The target is the ribonuclease VapC from Bdellovibrio sp.: MVVDSSVWIELLSGGPLQSRCQTAIQRQTLRVPTLVLFEVYRKLKGKISEDMAMEAVAALSRYEVLDLTREVAMLAGDFSLEYQLGMADAMVLAHARHLNDVLLTLDNDFRSLPGAVLISP

The starting nanobody, numbered sequentially along its chain: QVKLQESGGGLVQPGESLTLSCAVSVRSGSAKNMGWYRQAPGKQREMVASIVGNDYTNYLDSVKGRFTVSRDNTKNTVKLQMNSLKPEDTAIYYCNALVFSPFMLEIYWGQGTQVTVSS

Predicted starting complex, target first:
């Protein structure tokens, strides 16, 4: 399961969907793209503190961290055109598709896309 | 092993105040966020307030301005100050803590404390 930054941020910042995020990732093999580490670090540092952002990245780095490869980058380019996705969204979807895995997200932009699992209210 | 113990619930009149407290038995710094949920009869458990670090807080819209969450990191204690209580605040209140480290990411729950605001 590739976990989008929206899920990590909700869980780690104590948002209202925290409990649902925990349930969705429980007992799963989790994969974290480096782009997601960037987004989590930046968001938590800006909203909470550098210490929390550093601890979050350290905790998430225990999972399988995914680097952006040429193959995934090209697939992301295809998805950006096909699904009219921004660069970041297309890259996380491409990571999931490349591994024949699902993308777990809170982002409604993925609502109807193949291979995306949406957590919603 | 993480243990949470709530206290401070009770029966009060509308407009009165209560302070809930939760002691968390965890290594210092391991509980990254703590918070309060409530569950009224026949309803789903809902987030009331959460606090991350010392001062990053979230509140349910219906309690903003009335409830204040705070924590004492030296005692691993989270508190919920509940002012201007209304009958719709009647519920079992649960403390929670998210513990995350290189070794775990888990939410722990207390047993709950009853708050009843008479109508």
């Amino acid at each position: 399961m590739v976990v989008d930054s929206s899920v990590w941020i909700e869980l780690l910042s104590g948002g209202p969907l925290q409990s649902r995020c925990q349930t969705a990732i429980q007992r799963q093999t989790l994969r974290v793209p480096t782009l997601v580490l960037f987004e989590v670090y930046r968001k938590l540092k800006g909203k909470i503190s550098e210490d929390m952002a550093m601890e979050a990245v350290a905790a998430l780095s225990r999972y399988e961290v995914l680097d952006l490869t040429r193959e995934v980058a090209m697939l992301a380019g295809d998805f950006s055109l096909e699904y009219q996705l921004g660069m970041a969204d297309a890259m996380v979807l491409a990571h999931a598709r490349h591994l024949n895995d699902v993308l777990l997200t809170l982002d409604n932009d993925f609502r109807s896309l193949p291979g995306a699992v949406l957590i919603s209210p | 092993q993480v243990k949470l113990q709530e206290s401070g619930g009770g029966l009060v009149q509308p407009g009165e105040s209560l302070t809930l407290s939760c002691a968390v038995s965890v290594r210092s710094g391991s509980a990254k966020n703590m918070g309060w949920y409530r569950q009224a009869p026949g309803k789903q458990r809902e987030m009331v307030a959460s606090i991350v670090g010392n001062d990053y807080t979230n509140y349910l819209d219906s309690v903003k301005g009335r409830f204040t969450v705070s924590r004492d990191n030296t005692k691993n204690t989270v508190k919920l100050q509940m002012n201007s209580l209304k009958p719709e605040d009647t519920a079992i209140y649960y403390c929670n803590a998210l513990v995350f480290s290189p070794f775990m990411l888990e939410i722990y729950w207390g047993q709950g404390t009853q708050v009843t605001v008479s109508s």

All structures and outcomes here were computed, and none was measured in an experiment.

## Variant 1: L105I and E106R

Applied to the starting binder, the CDR3 swaps L105I and E106R were predicted to improve binding. Leu105 had rested against target Leu11, whereas Ile105 reached target Trp8, Ala59 and Leu60 and made a backbone hydrogen bond to Tyr63. Arg106 found no lasting partner, so better hydrophobic packing at 105 is the likelier, though untested, explanation. This variant became the parent.

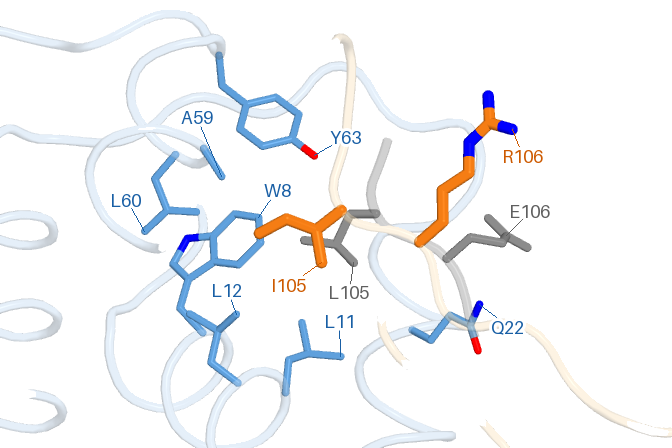
L105I and E106R near target Trp8, Ala59, Leu60 and Tyr63, with old side chains gray, new ones orange and target residues blue. The close-ups each come from a single predicted structure, whose polar contacts are dashed; the text follows the consensus of the predictions, so the two can differ.

## Variant 2: Y56M and F103Y

With Y56M and F103Y in place, the binder was expected to underperform the parent. In CDR2, Tyr56 had lain against target Lys47 and Ile48; methionine kept only Ile48, perhaps because it lacks a broad ring. Position 103 in CDR3 merely grazed target Arg62 and Tyr63 either way.

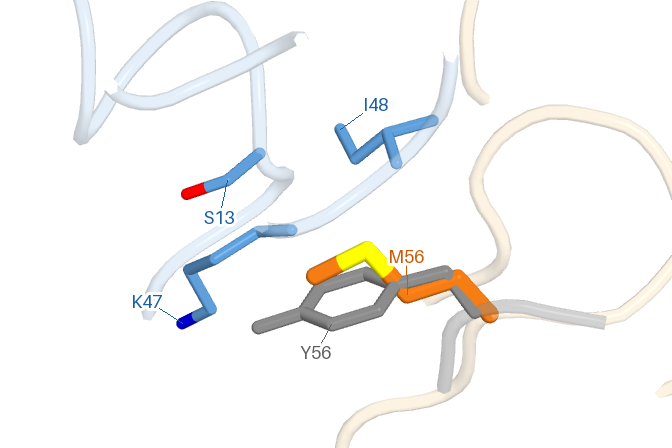
Y56M beside target Ser13, Lys47 and Ile48.

## Variant 3: K32N and V52M

K32N with V52M lowered predicted affinity sharply, and the complex could not be modelled reliably. In CDR1, Lys32 had formed a salt bridge with target Glu55, which neutral asparagine cannot do. In CDR2, Val52 had nestled against target Ser13 and Ile48, where methionine may be too long.

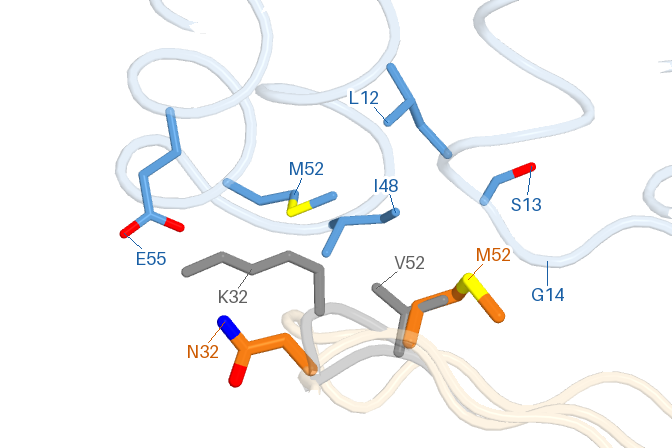
V52M and K32N laid onto the parent's pose, near target Ser13, Ile48, Met52 and Glu55.

## Variant 4: K32R and V52D

The swaps K32R and V52D were predicted to be very detrimental to binding. The nanobody docked differently: Arg32 only brushed target Arg62, and Asp52 held no steady contact. Arginine preserved the positive charge, so placing a carboxylate against hydrophobic target Ile48 may have been the greater problem.

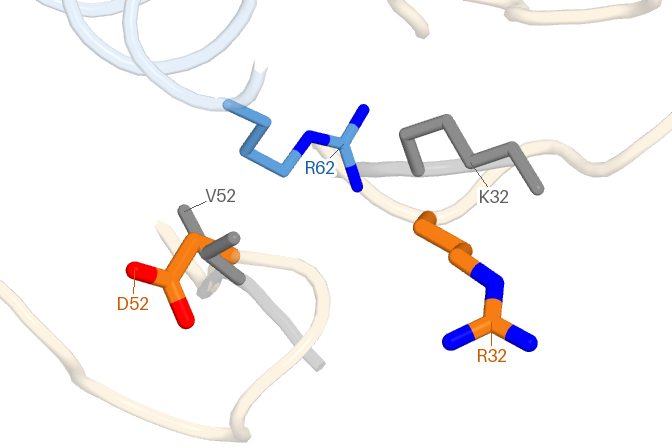
V52D and K32R near target Arg62, with the parent laid onto the new pose.

## Variant 5: F100S and I105E

Carrying F100S and I105E, the binder was expected to fall far short of the parent, and its placement was uncertain. In CDR3, Phe100 had covered target Leu12, Glu55, Ala56 and Ala59, next to the patch under Ile105. Small serine and charged glutamate probably suited this largely nonpolar surface poorly.

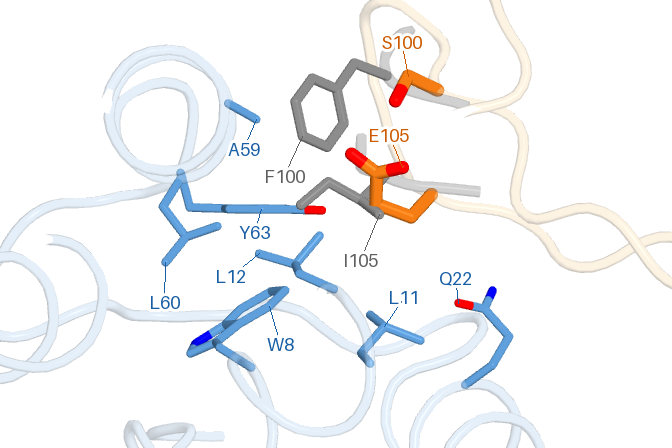
I105E and F100S with target Trp8, Leu12, Ala59, Leu60 and Tyr63.

## Variant 6: N58Q and N96D

After N58Q and N96D, predicted affinity dropped steeply, with no dependable docking. Asn58 in CDR2 had hydrogen-bonded to the backbone of target Ser13 and Gly14, and Asn96 in CDR3 to target Gln18. Hydrogen bonds need precise geometry, which a longer amide or an acid replacing an amide could upset.

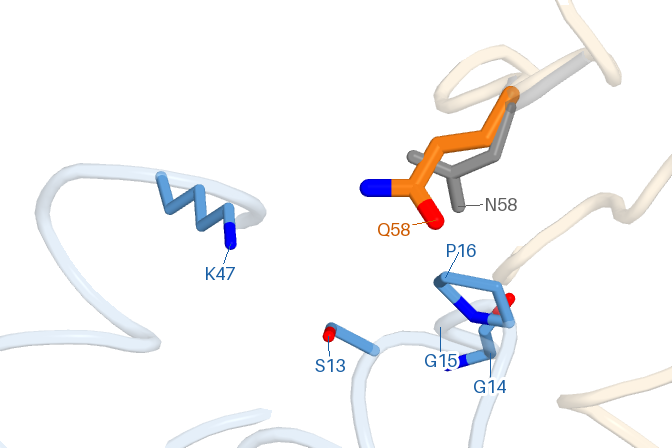
N58Q laid onto the parent's pose, beside target Ser13 and Gly14.

## Variant 7: N33Y and S50D

Together, N33Y and S50D were predicted to harm binding severely, leaving the pose unresolved. Asn33 in CDR1 had hydrogen-bonded to target Gln18 and the backbone of Leu11 and Leu12, and Ser50 in CDR2 to the backbone of target Gly14. So close to the target's main chain, a ring or a charge may not fit.

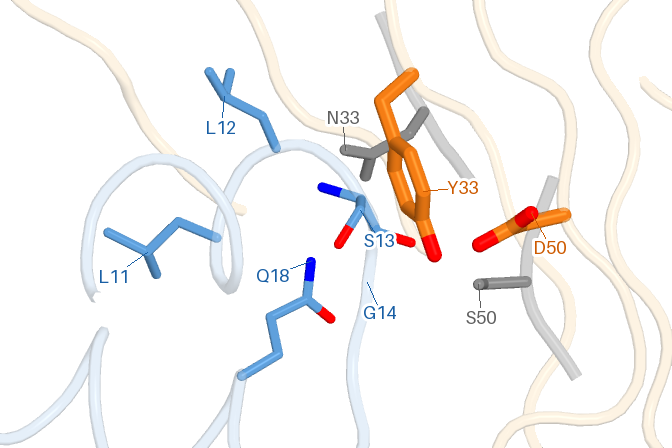
N33Y and S50D near target Leu11, Leu12, Gly14 and Gln18.

## Variant 8: N33T and F103L

With N33T and F103L, the binder appeared weaker than the parent in the prediction. Thr33 kept the backbone bond to target Leu12 but lost those to Leu11 and Gln18, while Leu103 lost a marginal contact. Binder Asn58 also let go of target Gly14. Framework Tyr37 left target Ser19 for new bonds to Gly15 and Gln18, which apparently did not compensate.

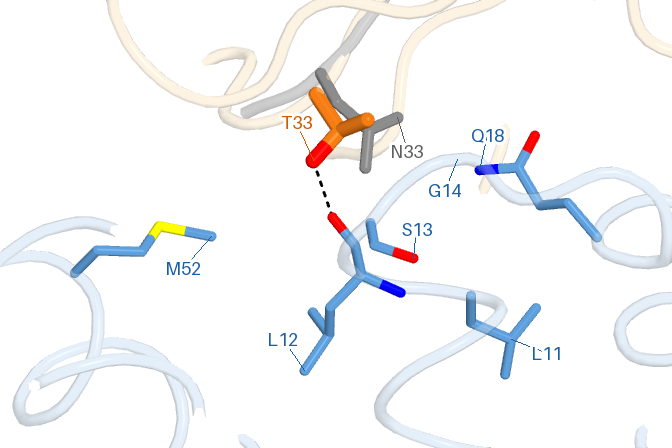
N33T beside target Leu11, Leu12 and Gln18.

## Variant 9: Y56F and L98T

Y56F plus L98T sent computed affinity far down and gave no trustworthy complex. Phenylalanine retained the ring of Tyr56 but dropped its hydroxyl. Threonine shortened Leu98 in CDR3, probably weakening its hydrophobic contact with target Leu11 and Leu12. Either swap could have been responsible.

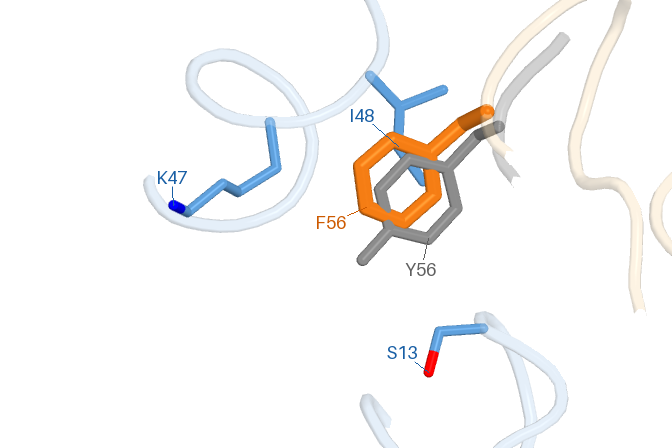
Y56F near target Ser13, Lys47 and Ile48.

## Variant 10: N33I and I105R

Applied to the parent, N33I and I105R were predicted to damage binding badly, and no convincing pose emerged. Isoleucine put branched bulk where Asn33 had met the target backbone. Arginine, like glutamate earlier, brought charge to a position that had faced nonpolar target Trp8, Ala59 and Leu60.

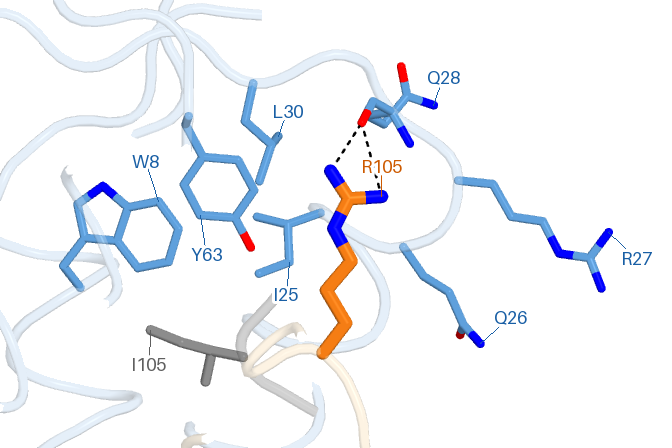
I105R with target Trp8, Gln26 and Tyr63.

## Variant 11: V52I and Y56A

With V52I and Y56A in place, the binder was expected to trail the parent by far, and its docking was unreliable. Both positions had touched target Ile48. Isoleucine added only one carbon, whereas alanine removed a whole ring, making Y56A the more plausible cause.

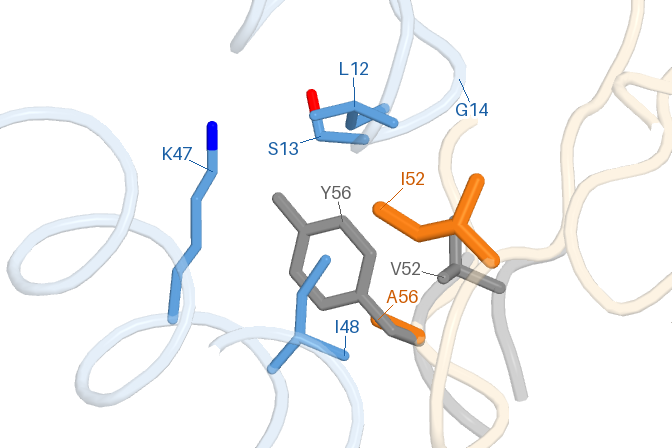
V52I and Y56A laid onto the parent's pose, near target Ser13, Lys47 and Ile48.

## Variant 12: Y56Q and I107Y

Y56Q with I107Y reduced predicted affinity. Gln56 hydrogen-bonded to the backbone of target Lys47 but gave up tyrosine's packing against Lys47 and Ile48. In CDR3, Ile107 had lain along target Gln18 and Gln22; the larger tyrosine reached target Leu11, while binder Asn33 lost its bonds to Leu11 and Gln18, possibly through crowding.

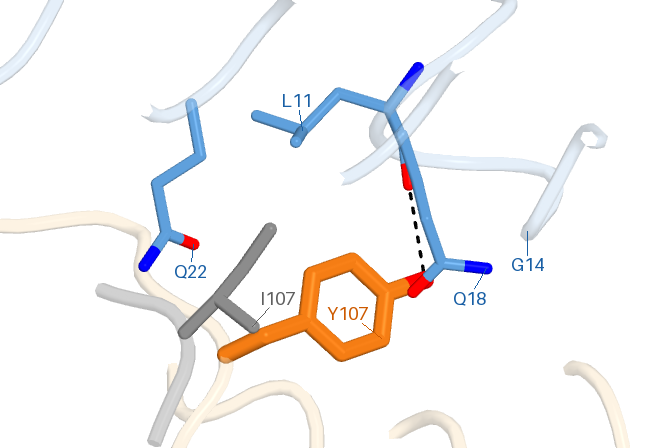
I107Y near target Leu11, Gln18 and Gln22.

## Variant 13: N33L and I107E

The pair N33L and I107E was predicted to impair binding greatly, with no credible binding mode. Leucine placed another bulky nonpolar group near the backbone of target Leu11 and Leu12. Glutamate introduced a charge where Ile107 had nestled against uncharged target Gln18 and Gln22.

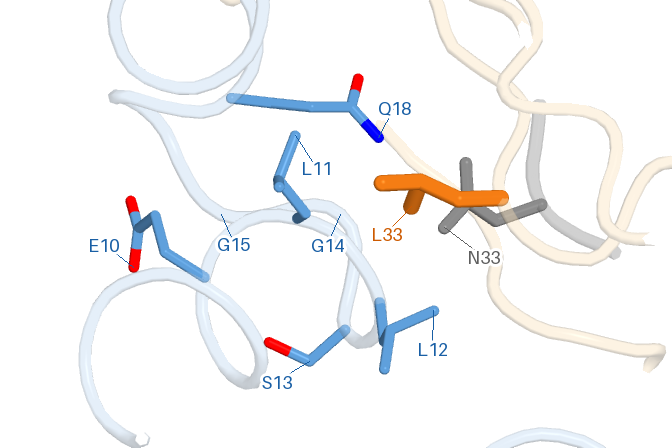
N33L laid onto the parent's pose, beside target Leu11, Leu12 and Gln18.

## Variant 14: N54K and I107L

Carrying N54K and I107L, the binder was expected to outbind the parent. Position 54 in CDR2 had no steady contact before or after, and Leu107 kept isoleucine's contacts with target Gln18 and Gln22. Binder Phe100 gained target Met52, but other contacts lapsed, including binder Asn96's bond to Gln18. The contacts did not clearly explain the gain. This variant became the parent.

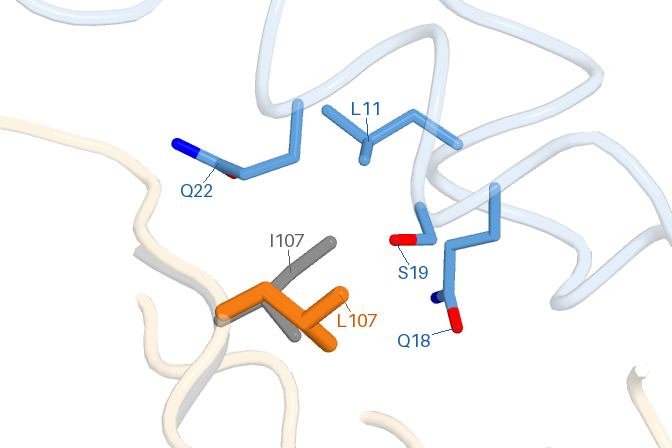
I107L beside target Leu11, Gln18 and Gln22.

## Variant 15: A31V and F103E

A31V and F103E left predicted affinity about level. Position 31 in CDR1 never engaged the target, and Phe103 had only skimmed target Tyr63, so little was probably at stake. Binder Val52 and Phe100 lost touch with target Met52 without evident cost. The parent was retained.

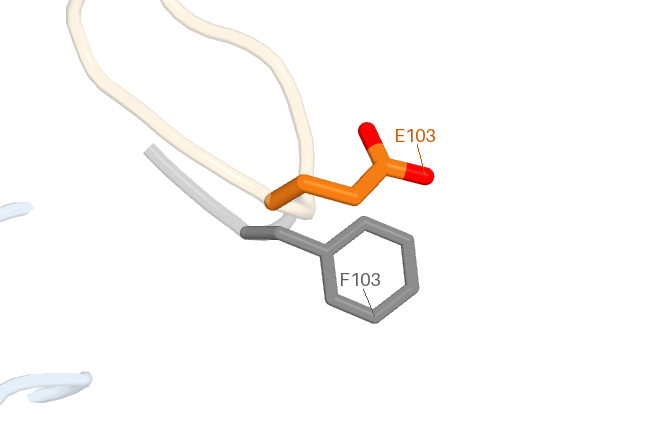
F103E, with no target residue close enough to be drawn.

## Variant 16: N33G and M104E

Applied together, N33G and M104E were predicted to benefit binding. Glycine gave up all of Asn33's hydrogen bonds, and position 104 in CDR3 stayed marginal beside target Tyr63. However, binder Lys32, Tyr56 and Ile105 gained packing against target Glu55, Ser13 and Leu12, respectively. Removing a side chain may have let the surfaces settle closer, though neither swap was tried alone. This variant became the parent.

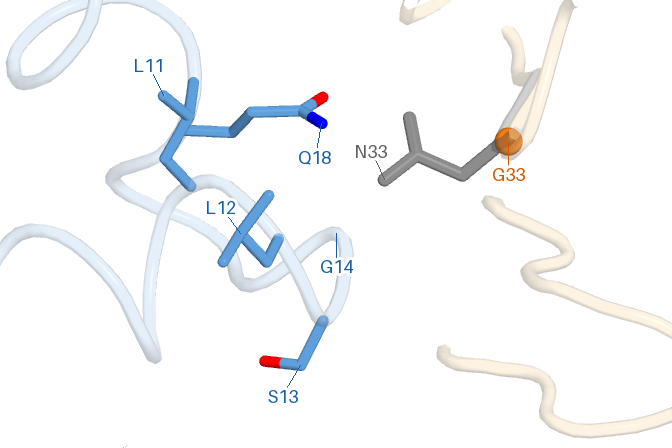
N33G near target Leu11, Leu12 and Gln18.

## Variant 17: Y56G and N96E

With Y56G and N96E, the binder was expected to fall well below the parent, and its pose was indeterminate. Tyr56 had spanned target Ser13, Lys47 and Ile48 and hydrogen-bonded to Lys47, contacts that glycine has no side chain to supply. Glutamate added length and charge where Asn96 had hardly reached target Gln18.

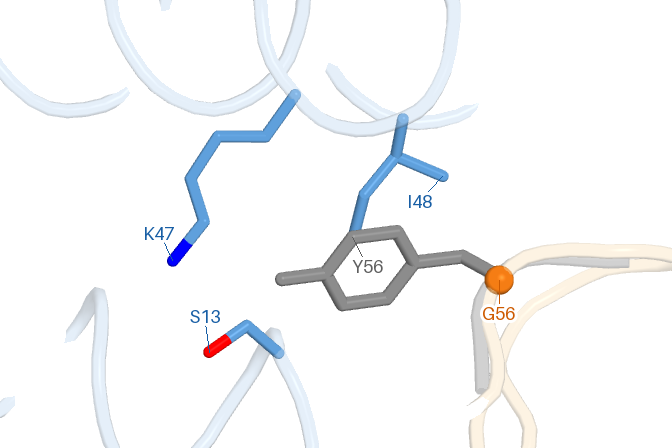
Y56G laid onto the parent's pose, near target Ser13, Lys47 and Ile48.

## The final design

Variant 16 was best overall, carrying N33G, N54K, M104E, L105I, E106R and I107L. Its interface was modelled confidently, and it was predicted to bind far better than the start.

Its sequence: QVKLQESGGGLVQPGESLTLSCAVSVRSGSAKGMGWYRQAPGKQREMVASIVGKDYTNYLDSVKGRFTVSRDNTKNTVKLQMNSLKPEDTAIYYCNALVFSPFEIRLYWGQGTQVTVSS

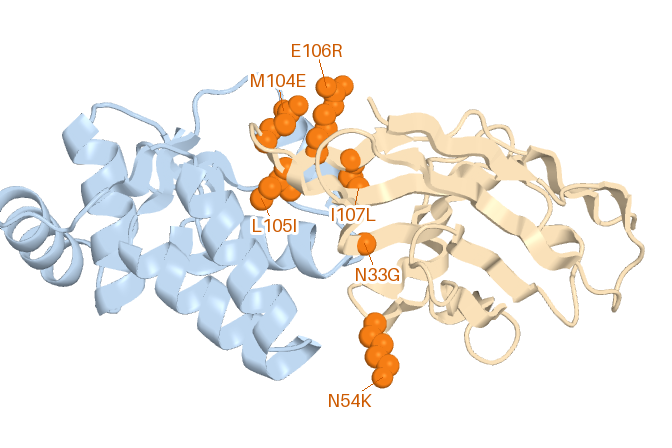
The final complex, target pale blue and binder pale orange, with side chains that differ from the start as orange spheres.

Since swaps came in pairs, preferences at single positions remain inferences. The predictions favor a hydrophobic CDR3: Leu98, Phe100 and Ile105 covering the target's helical surface around Leu11, Leu12, Ala59 and Leu60, with Leu107 along target Gln18 and Gln22. Framework Tyr37, Met47 and Trp109 add support at target Pro16 and Ser19.

In CDR2, they favor compact Val52 and aromatic Tyr56 against target Ile48, with short, polar Ser50 and Asn58 bonding to the target backbone around Gly14. Every variant that replaced Val52 or Tyr56 fared worse. In CDR1, they favor Lys32 paired with target Glu55, and glycine or asparagine at 33.

They disfavor bulk at binder position 33, shrinking 56, 98 or 100, and charge at 50, 52, 96, 105 or 107. New charges were tolerated at 54, 103, 104 and 106, which made little or no contact with the target.